Target: DNA-binding helix-turn-helix protein from *Anaerofustis stercorihominis*, whose sequence may be one domain of it: MHAIYKSDTSLISAITKRIIRISEERKISIHSLAESSGIPPTTVYSLFDGKSQNPGIGVIYSLSRALDMKMDEFFSCDEMEELYKSELK
Starting nanobody, numbered sequentially along the chain: QVQLQESGGGLVQAGGSLRLSCAASGSIDDLVLVGWYRQAPGKLRELVAAITRLGITFYADSVKGRFTISRDNAKNTVYLQMNSLKAEDTAVYYCNADGPEDDEPYEYWGQGTQVTVSS

A model of the two together, with the target as the first chain:
Amino acid sequence: MHAIYKSDTSLISAITKRIIRISEERKISIHSLAESSGIPPTTVYSLFDGKSQNPGIGVIYSLSRALDMKMDEFFSCDEMEELYKSELK
Amino acid sequence: QVQLQESGGGLVQAGGSLRLSCAASGSIDDLVLVGWYRQAPGKLRELVAAITRLGITFYADSVKGRFTISRDNAKNTVYLQMNSLKAEDTAVYYCNADGPEDDEPYEYWGQGTQVTVSS
């Protein structure tokens, strides 16, 4: 159940913030990340422009692999913790 | 093609405020991610804040609670409101944008604006 919280506390918001943080930590562009993952850049950009409200798990897996991260590492982050907390009450 | 121009930099005392503007020559509606980066002498360029087309914001931990990024599509401008400025905020601030275009280019940079925070 998605609670009464605003878009800044949605699942897609948490995923995009995670991608932004990792890309900054690695000093790589979003475009470069998409290319190394084999995902078309337009597919990755759709995460940021609202055209993809529920990204496929395969997209997230491909991104995590390009980042040399296990899926659990990708989701074990402050952004996902903040999402969980925002839905408590 | 999009060109980005930063403005609003300058000299300010610690604890003061500045608002940076990034004006786009094209529509910012085509830009899915707009960010402010900064680079101090002898340091790597770092992301300060970013805003998506939908208004989702990201902030570096060092500026959370002090800086606010916003976009005004009617004015084709992205703003960075910087409050409670500290000496370590001294840097050249750059506007950067990513957008879904044809195959290239996917990324745009402004020329930068100097922010100097004096004690």
Every structure and every binding outcome here was computed; none was measured.

### p.Val32Ser

The mutation p.Val32Ser, in CDR1, gave a variant predicted to bind about as well as the starting design, which stayed the working design. Val32 had rested against the target's Tyr45, Phe48 and Asp49. Ser32 kept Tyr45 and hydrogen-bonded to Asp49, but lost Phe48. A polar contact probably offset the lost nonpolar one. Elsewhere, the binder's Asp98 gained a hydrogen bond to Tyr45, while its Leu33 lost Ile20.

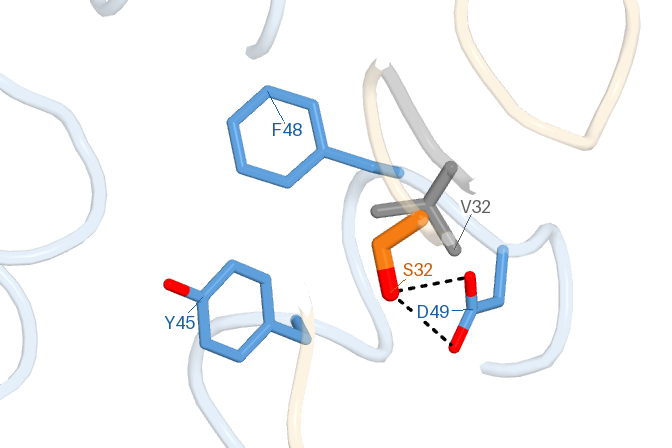
p.Val32Ser beside target residues Tyr45, Phe48 and Asp49, with the old side chain in gray, the new one in orange and the target in blue. Each close-up shows one of several predicted models, with close polar atoms joined by dashes; some don't hold up in repeat predictions, and the text doesn't count them.

### p.Arg53Lys

In CDR2, p.Arg53Lys was predicted to bind better, and it became the working design. Arg53 had lain against the target's Asp49 with the like-charged Lys51 close by. Lys53 kept the positive charge and the Asp49 contact, and the crowding with Lys51 was no longer seen, so reduced repulsion may have helped. In CDR3, Asp98 and the backbone of Pro105 gained hydrogen bonds to His31 (Asp98 to its backbone), and Pro105 reached Ala34, though Tyr106 lost its packing on His31.

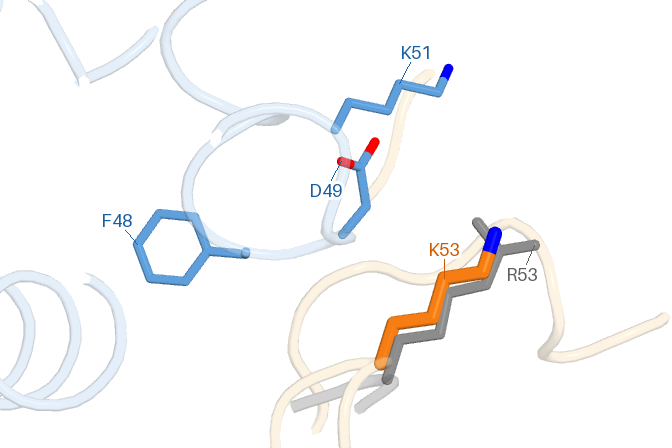
p.Arg53Lys near target residues Phe48, Asp49 and Lys51.

### p.Leu54Val/p.Thr57Ser/p.Phe58Met

Three CDR2 mutations, p.Leu54Val/p.Thr57Ser/p.Phe58Met, left predicted binding roughly level, and the working design was kept. Val54 held on to the target's Asp49 but lost Tyr5 and Gly50, as a shorter side chain might. Ser57, like Thr57, made only slight contact, touching Lys17 but no longer Asp8. Met58 stayed on Ile20 and Arg21 and added Lys17. Contacts from Asp98 and Pro105 in CDR3 were also lost. Gains and losses may have cancelled, but the three effects cannot be separated.

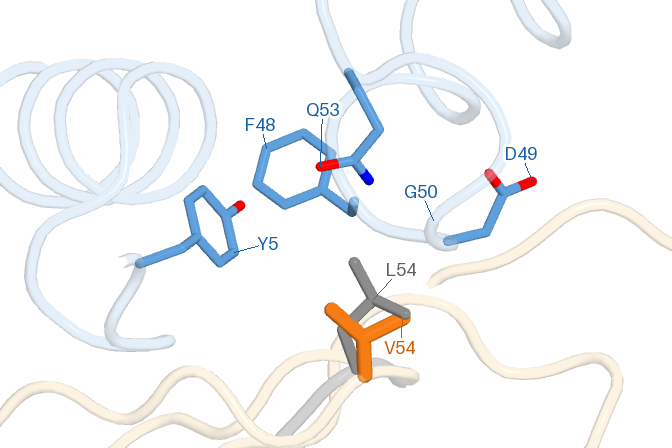
p.Leu54Val, with target residues Tyr5, Phe48, Asp49, Gly50 and Gln53.

### p.Asp103Gly

With p.Asp103Gly in CDR3, the variant was predicted to bind no differently to speak of, so the working design stood. Asp103 had no steady contact with the target, and neither did Gly103. Removing a charged side chain that touched nothing would be expected to matter little.

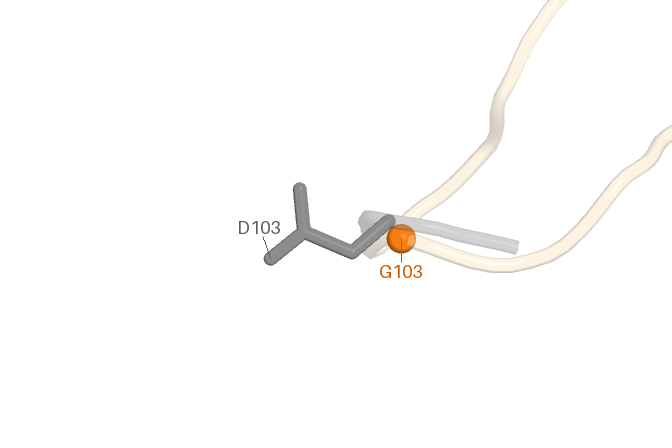
p.Asp103Gly, where no target residue lies close enough to be drawn.

### p.Tyr106Leu

The CDR3 mutation p.Tyr106Leu was predicted to bind worse, and the working design was unchanged. Tyr106 had only grazed the target's His31 and Tyr45, yet Leu106 had no steady contact at all. The variant also lost Leu33's packing on Ile30 and the hydrogen bonds from Asp98 and the Pro105 backbone to His31. The aromatic ring may therefore have helped to support the loop, beyond its own light touch on the target.

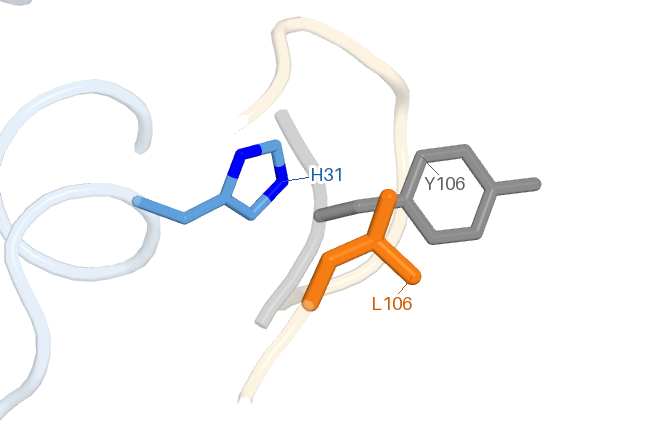
p.Tyr106Leu, with target residue His31.

### p.Phe58Gly

For p.Phe58Gly, in CDR2, predicted binding was far worse, and the working design remained. Phe58 had covered the target's Ile20 and the side chain of Arg21. Glycine has no side chain to replace that broad nonpolar surface, which probably explains the drop. The model no longer settled on a reliable arrangement of the two proteins, so no new contacts can be described.

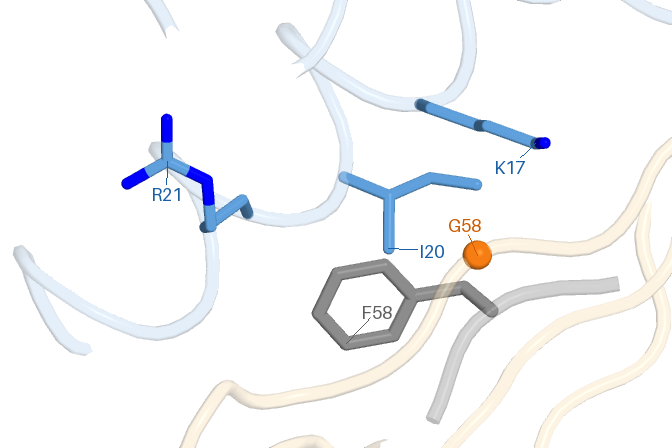
p.Phe58Gly facing target residues Lys17, Ile20 and Arg21.

### p.Gly99Met

A long nonpolar side chain entered CDR3 with p.Gly99Met, and the variant was predicted to bind about equally well; the working design did not change. Gly99 had just touched the target's Tyr45, while Met99 had no steady contact. Asp98 gained a hydrogen bond to Tyr45 but lost the one to the His31 backbone, and contacts from Leu33 and Pro105 disappeared too. These losses outnumber the gain, so the contacts do not explain the even result.

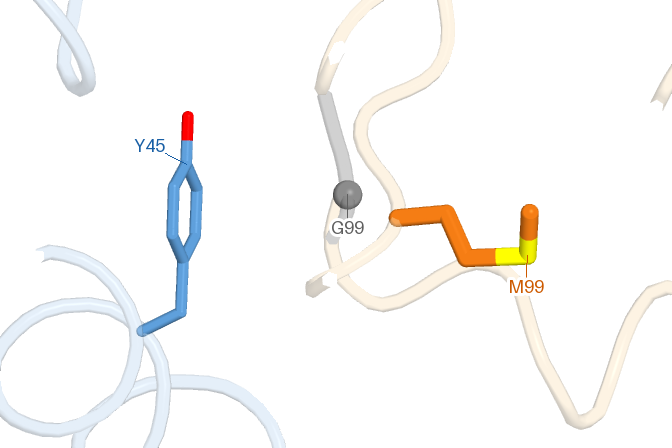
p.Gly99Met beside target residue Tyr45.

### p.Leu33Asp/p.Tyr106Ala/p.Glu107Thr

This variant joined one CDR1 mutation to two in CDR3, p.Leu33Asp/p.Tyr106Ala/p.Glu107Thr, and was predicted to bind far worse; the working design was retained. Leu33 had packed on the target's Ile20 and Ile30, Tyr106 had brushed His31 and Tyr45, and Glu107 had lain on His31. No dependable complex was modelled afterward. A charged aspartate is a poor match for two isoleucines, which may have contributed, but the three mutations were not tested apart here.

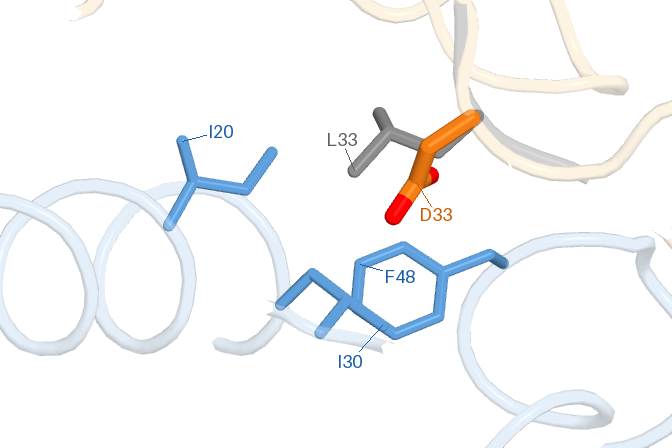
p.Leu33Asp, laid onto the earlier design's pose, with target residues Ile20, Ile30 and Phe48.

### p.Thr52Phe/p.Ile56Thr/p.Asp98Phe

Two CDR2 mutations and one in CDR3, p.Thr52Phe/p.Ile56Thr/p.Asp98Phe, produced a variant predicted to bind far worse, leaving the working design in place. Beforehand, Thr52 had contacted the target's Phe48, Ile56 had contacted Ser13 and Lys17, and Asp98 had packed on Ile30 and hydrogen-bonded to the His31 backbone. Phenylalanine's side chain cannot form that hydrogen bond, a possible part of the loss. With no trustworthy modelled interface, the blame cannot be divided.

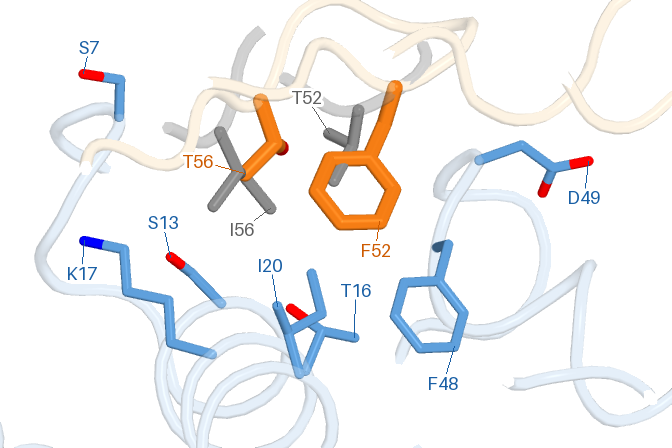
p.Thr52Phe and p.Ile56Thr among target residues Ser7, Ser13, Thr16, Lys17, Ile20, Phe48 and Asp49.

### p.Leu54Ile

Changing only the shape of a CDR2 side chain, p.Leu54Ile was predicted to bind better and became the working design. Ile54 stayed on the target's Asp49 and Gly50 but gave up Tyr5. Asp98's hydrogen bond to the His31 backbone and Pro105's contact with Ala34 were lost as well. Leucine and isoleucine are equally nonpolar and nearly equal in size, and the contacts alone do not account for the gain.

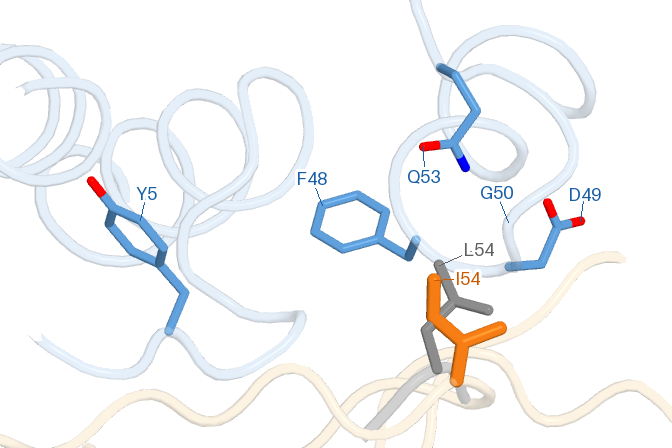
p.Leu54Ile, with target residues Tyr5, Phe48, Asp49, Gly50 and Gln53.

### p.Leu33Asn

The CDR1 mutation p.Leu33Asn was predicted to bind worse, so the working design carried on. Leu33 had packed on the target's Ile30 and Phe48; Asn33 kept Phe48 but lost Ile30. A polar amide is a weaker partner than leucine for these nonpolar side chains, which plausibly explains the decline.

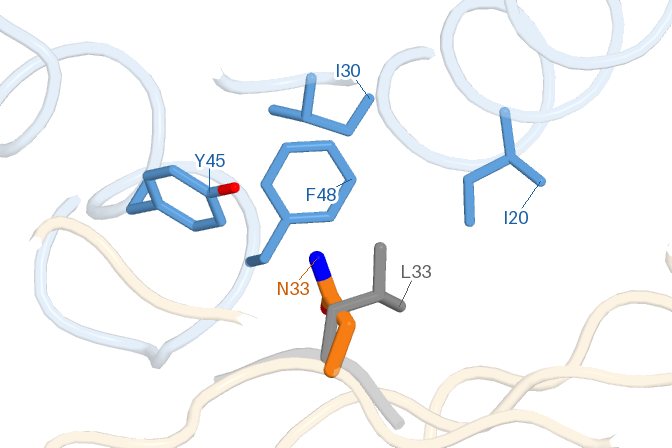
p.Leu33Asn near target residues Ile20, Ile30, Tyr45 and Phe48.

### p.Leu33Glu/p.Asp98Tyr/p.Pro105Tyr

One mutation in CDR1 and two in CDR3, p.Leu33Glu/p.Asp98Tyr/p.Pro105Tyr, were predicted together to bind far worse, and the working design was kept. Leu33 had sat on the target's Ile30 and Phe48, Asp98 on Tyr45, and Pro105 on His31, Pro41 and Tyr45. The model offered no reliable replacement for these contacts. Placing glutamate's charge against a nonpolar patch may have been costly, but the joint result cannot show how much each mutation mattered.

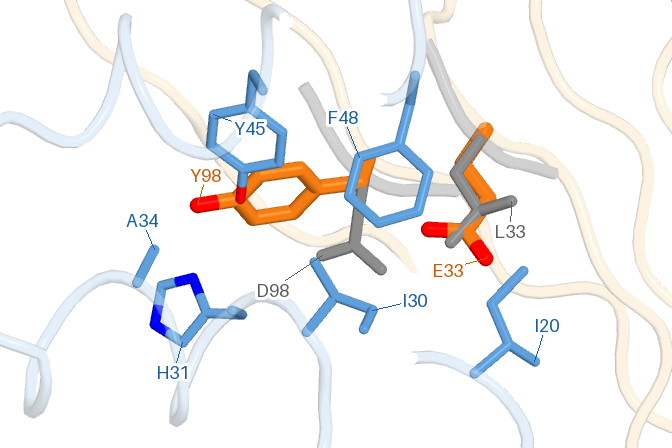
p.Leu33Glu and p.Asp98Tyr, laid onto the earlier design's pose, with target residues Ile20, Ile30, His31, Ala34, Tyr45 and Phe48.

### p.Phe58Trp/p.Pro100Leu/p.Glu104Ser

Combining a CDR2 mutation with two in CDR3, p.Phe58Trp/p.Pro100Leu/p.Glu104Ser was predicted to bind better and became the working design. Trp58 kept the target's Ile20 and Arg21 and added Lys17. Leu100 packed on Thr42 and Tyr45, where Pro100 had only skimmed Tyr45. Residue 104 had no steady contact before or after. The binder's Asp61 lost a salt bridge with Arg21, while its Lys64 no longer crowded that like charge. Larger nonpolar surfaces at 58 and 100 may have helped, though their shares are unknown.

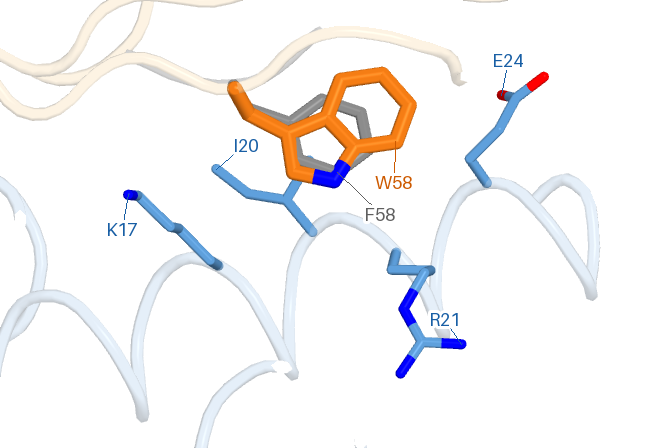
p.Phe58Trp over target residues Lys17, Ile20, Arg21 and Glu24.

### p.Val32Trp

At the CDR1 position first changed to serine, p.Val32Trp was predicted to bind worse; the working design was not replaced. Val32 had touched the target's Tyr45, Phe48 and Asp49, but Trp32 reached only Tyr45 and Asp49. The larger ring system brought no added contact, suggesting that its bulk fitted poorly here.

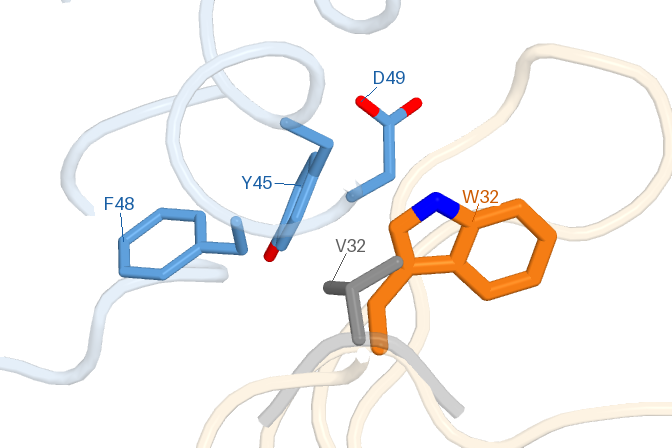
p.Val32Trp beside target residues Tyr45, Phe48 and Asp49.

### p.Val32Tyr/p.Ile54Leu/p.Gly55Leu

With one CDR1 and two CDR2 mutations, p.Val32Tyr/p.Ile54Leu/p.Gly55Leu was predicted to bind worse, and the working design held. Tyr32 lost the target's Phe48 but kept Tyr45 and Asp49. Leu54 stayed on Gly50 and gained a backbone-to-backbone hydrogen bond with Phe48, but lost its packing on Asp49. Position 55 made no steady contact either way, and Lys64 again lay near the like-charged Arg21. Bulk at position 32 may have hurt, but the combination does not isolate it.

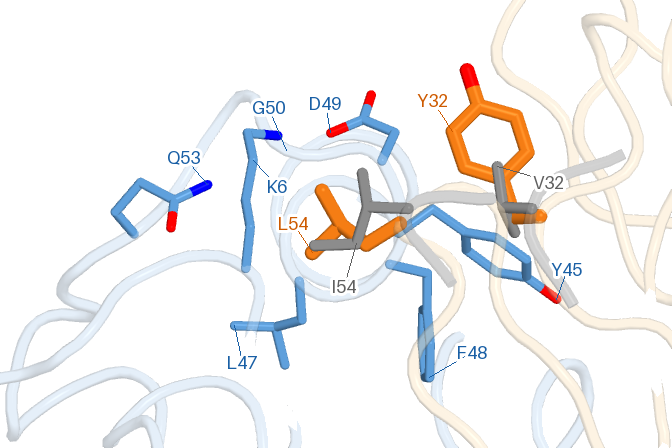
p.Val32Tyr and p.Ile54Leu among target residues Lys6, Tyr45, Leu47, Phe48, Asp49, Gly50 and Gln53.

### p.Ile54Val/p.Ile56Phe/p.Asp103Asn

Two CDR2 mutations and one in CDR3, p.Ile54Val/p.Ile56Phe/p.Asp103Asn, gave a variant predicted to bind far worse, so the working design stayed. Val54 merely grazed the target's Phe48, Asp49 and Gly50, whereas Ile54 had packed on the last two. Phe56 moved from Ser13 and Lys17 to Ile12 and Ser13. Asn103 kept the Thr42 contact that Asp103 had made. The smaller residue at 54 and the larger one at 56 may both have disturbed the fit, but neither was tested alone.

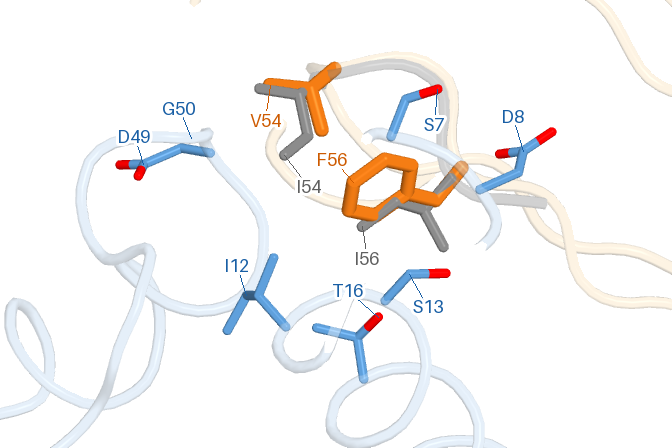
p.Ile54Val and p.Ile56Phe, with target residues Ser7, Asp8, Ile12, Ser13, Thr16, Asp49 and Gly50.

### p.Gly99Gln

The CDR3 mutation p.Gly99Gln was predicted to bind better and became the working design. Gln99 touched the target's Tyr45 as lightly as Gly99 had. The visible gain was next door, where Pro105 now packed on Ala34 and Glu35, while Val32 lost Phe48. An indirect effect on the loop is possible, but the contacts do not show how glutamine would cause it.

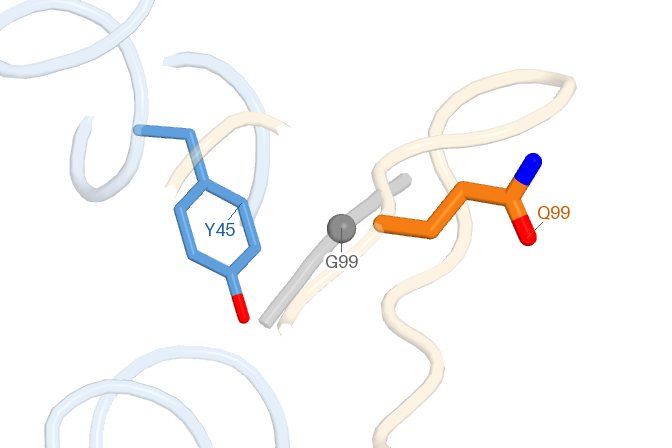
p.Gly99Gln beside target residue Tyr45.

The last working design was the best overall, and was predicted to bind far better than the starting nanobody: QVQLQESGGGLVQAGGSLRLSCAASGSIDDLVLVGWYRQAPGKLRELVAAITKIGITWYADSVKGRFTISRDNAKNTVYLQMNSLKAEDTAVYYCNADQLEDDSPYEYWGQGTQVTVSS

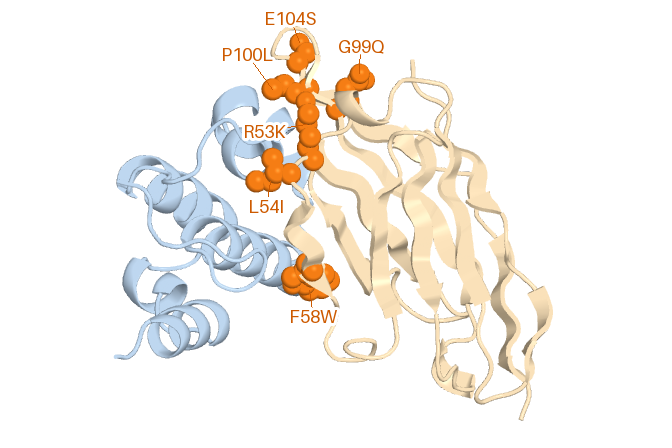
The whole final complex, with the target in pale blue, the nanobody in pale orange and the side chains that differ from the start as orange spheres.

### What this target wants from a binder

The predictions favor a nonpolar CDR1 and CDR2 surface framed by a few well-placed polar groups. Position 33 should stay leucine, facing the target's Ile30 and Phe48: asparagine alone was unfavorable, and both acids appeared only in much weaker combinations. Position 58 needs a broad nonpolar side chain over Ile20 and Arg21. Glycine was strongly disfavored, while tryptophan came with a gain shared by other mutations.

At position 32, a small side chain is favored over a bulky aromatic one. Lysine suits position 53, beside Asp49, better than arginine. Isoleucine is favored over leucine at 54, and is the safer choice at 56, where threonine and phenylalanine appeared only in poor combinations.

In CDR3, keeping Asp98, Pro105 and Tyr106 around His31 and Tyr45 is prudent, although only Tyr106 was tested alone. Leucine at 100 is promising but unproven by itself. Glutamine at 99 helped where methionine, tried in an earlier design, made no clear difference. Above all, avoid charge at 33, loss of the side chain at 58 and excess bulk at 32.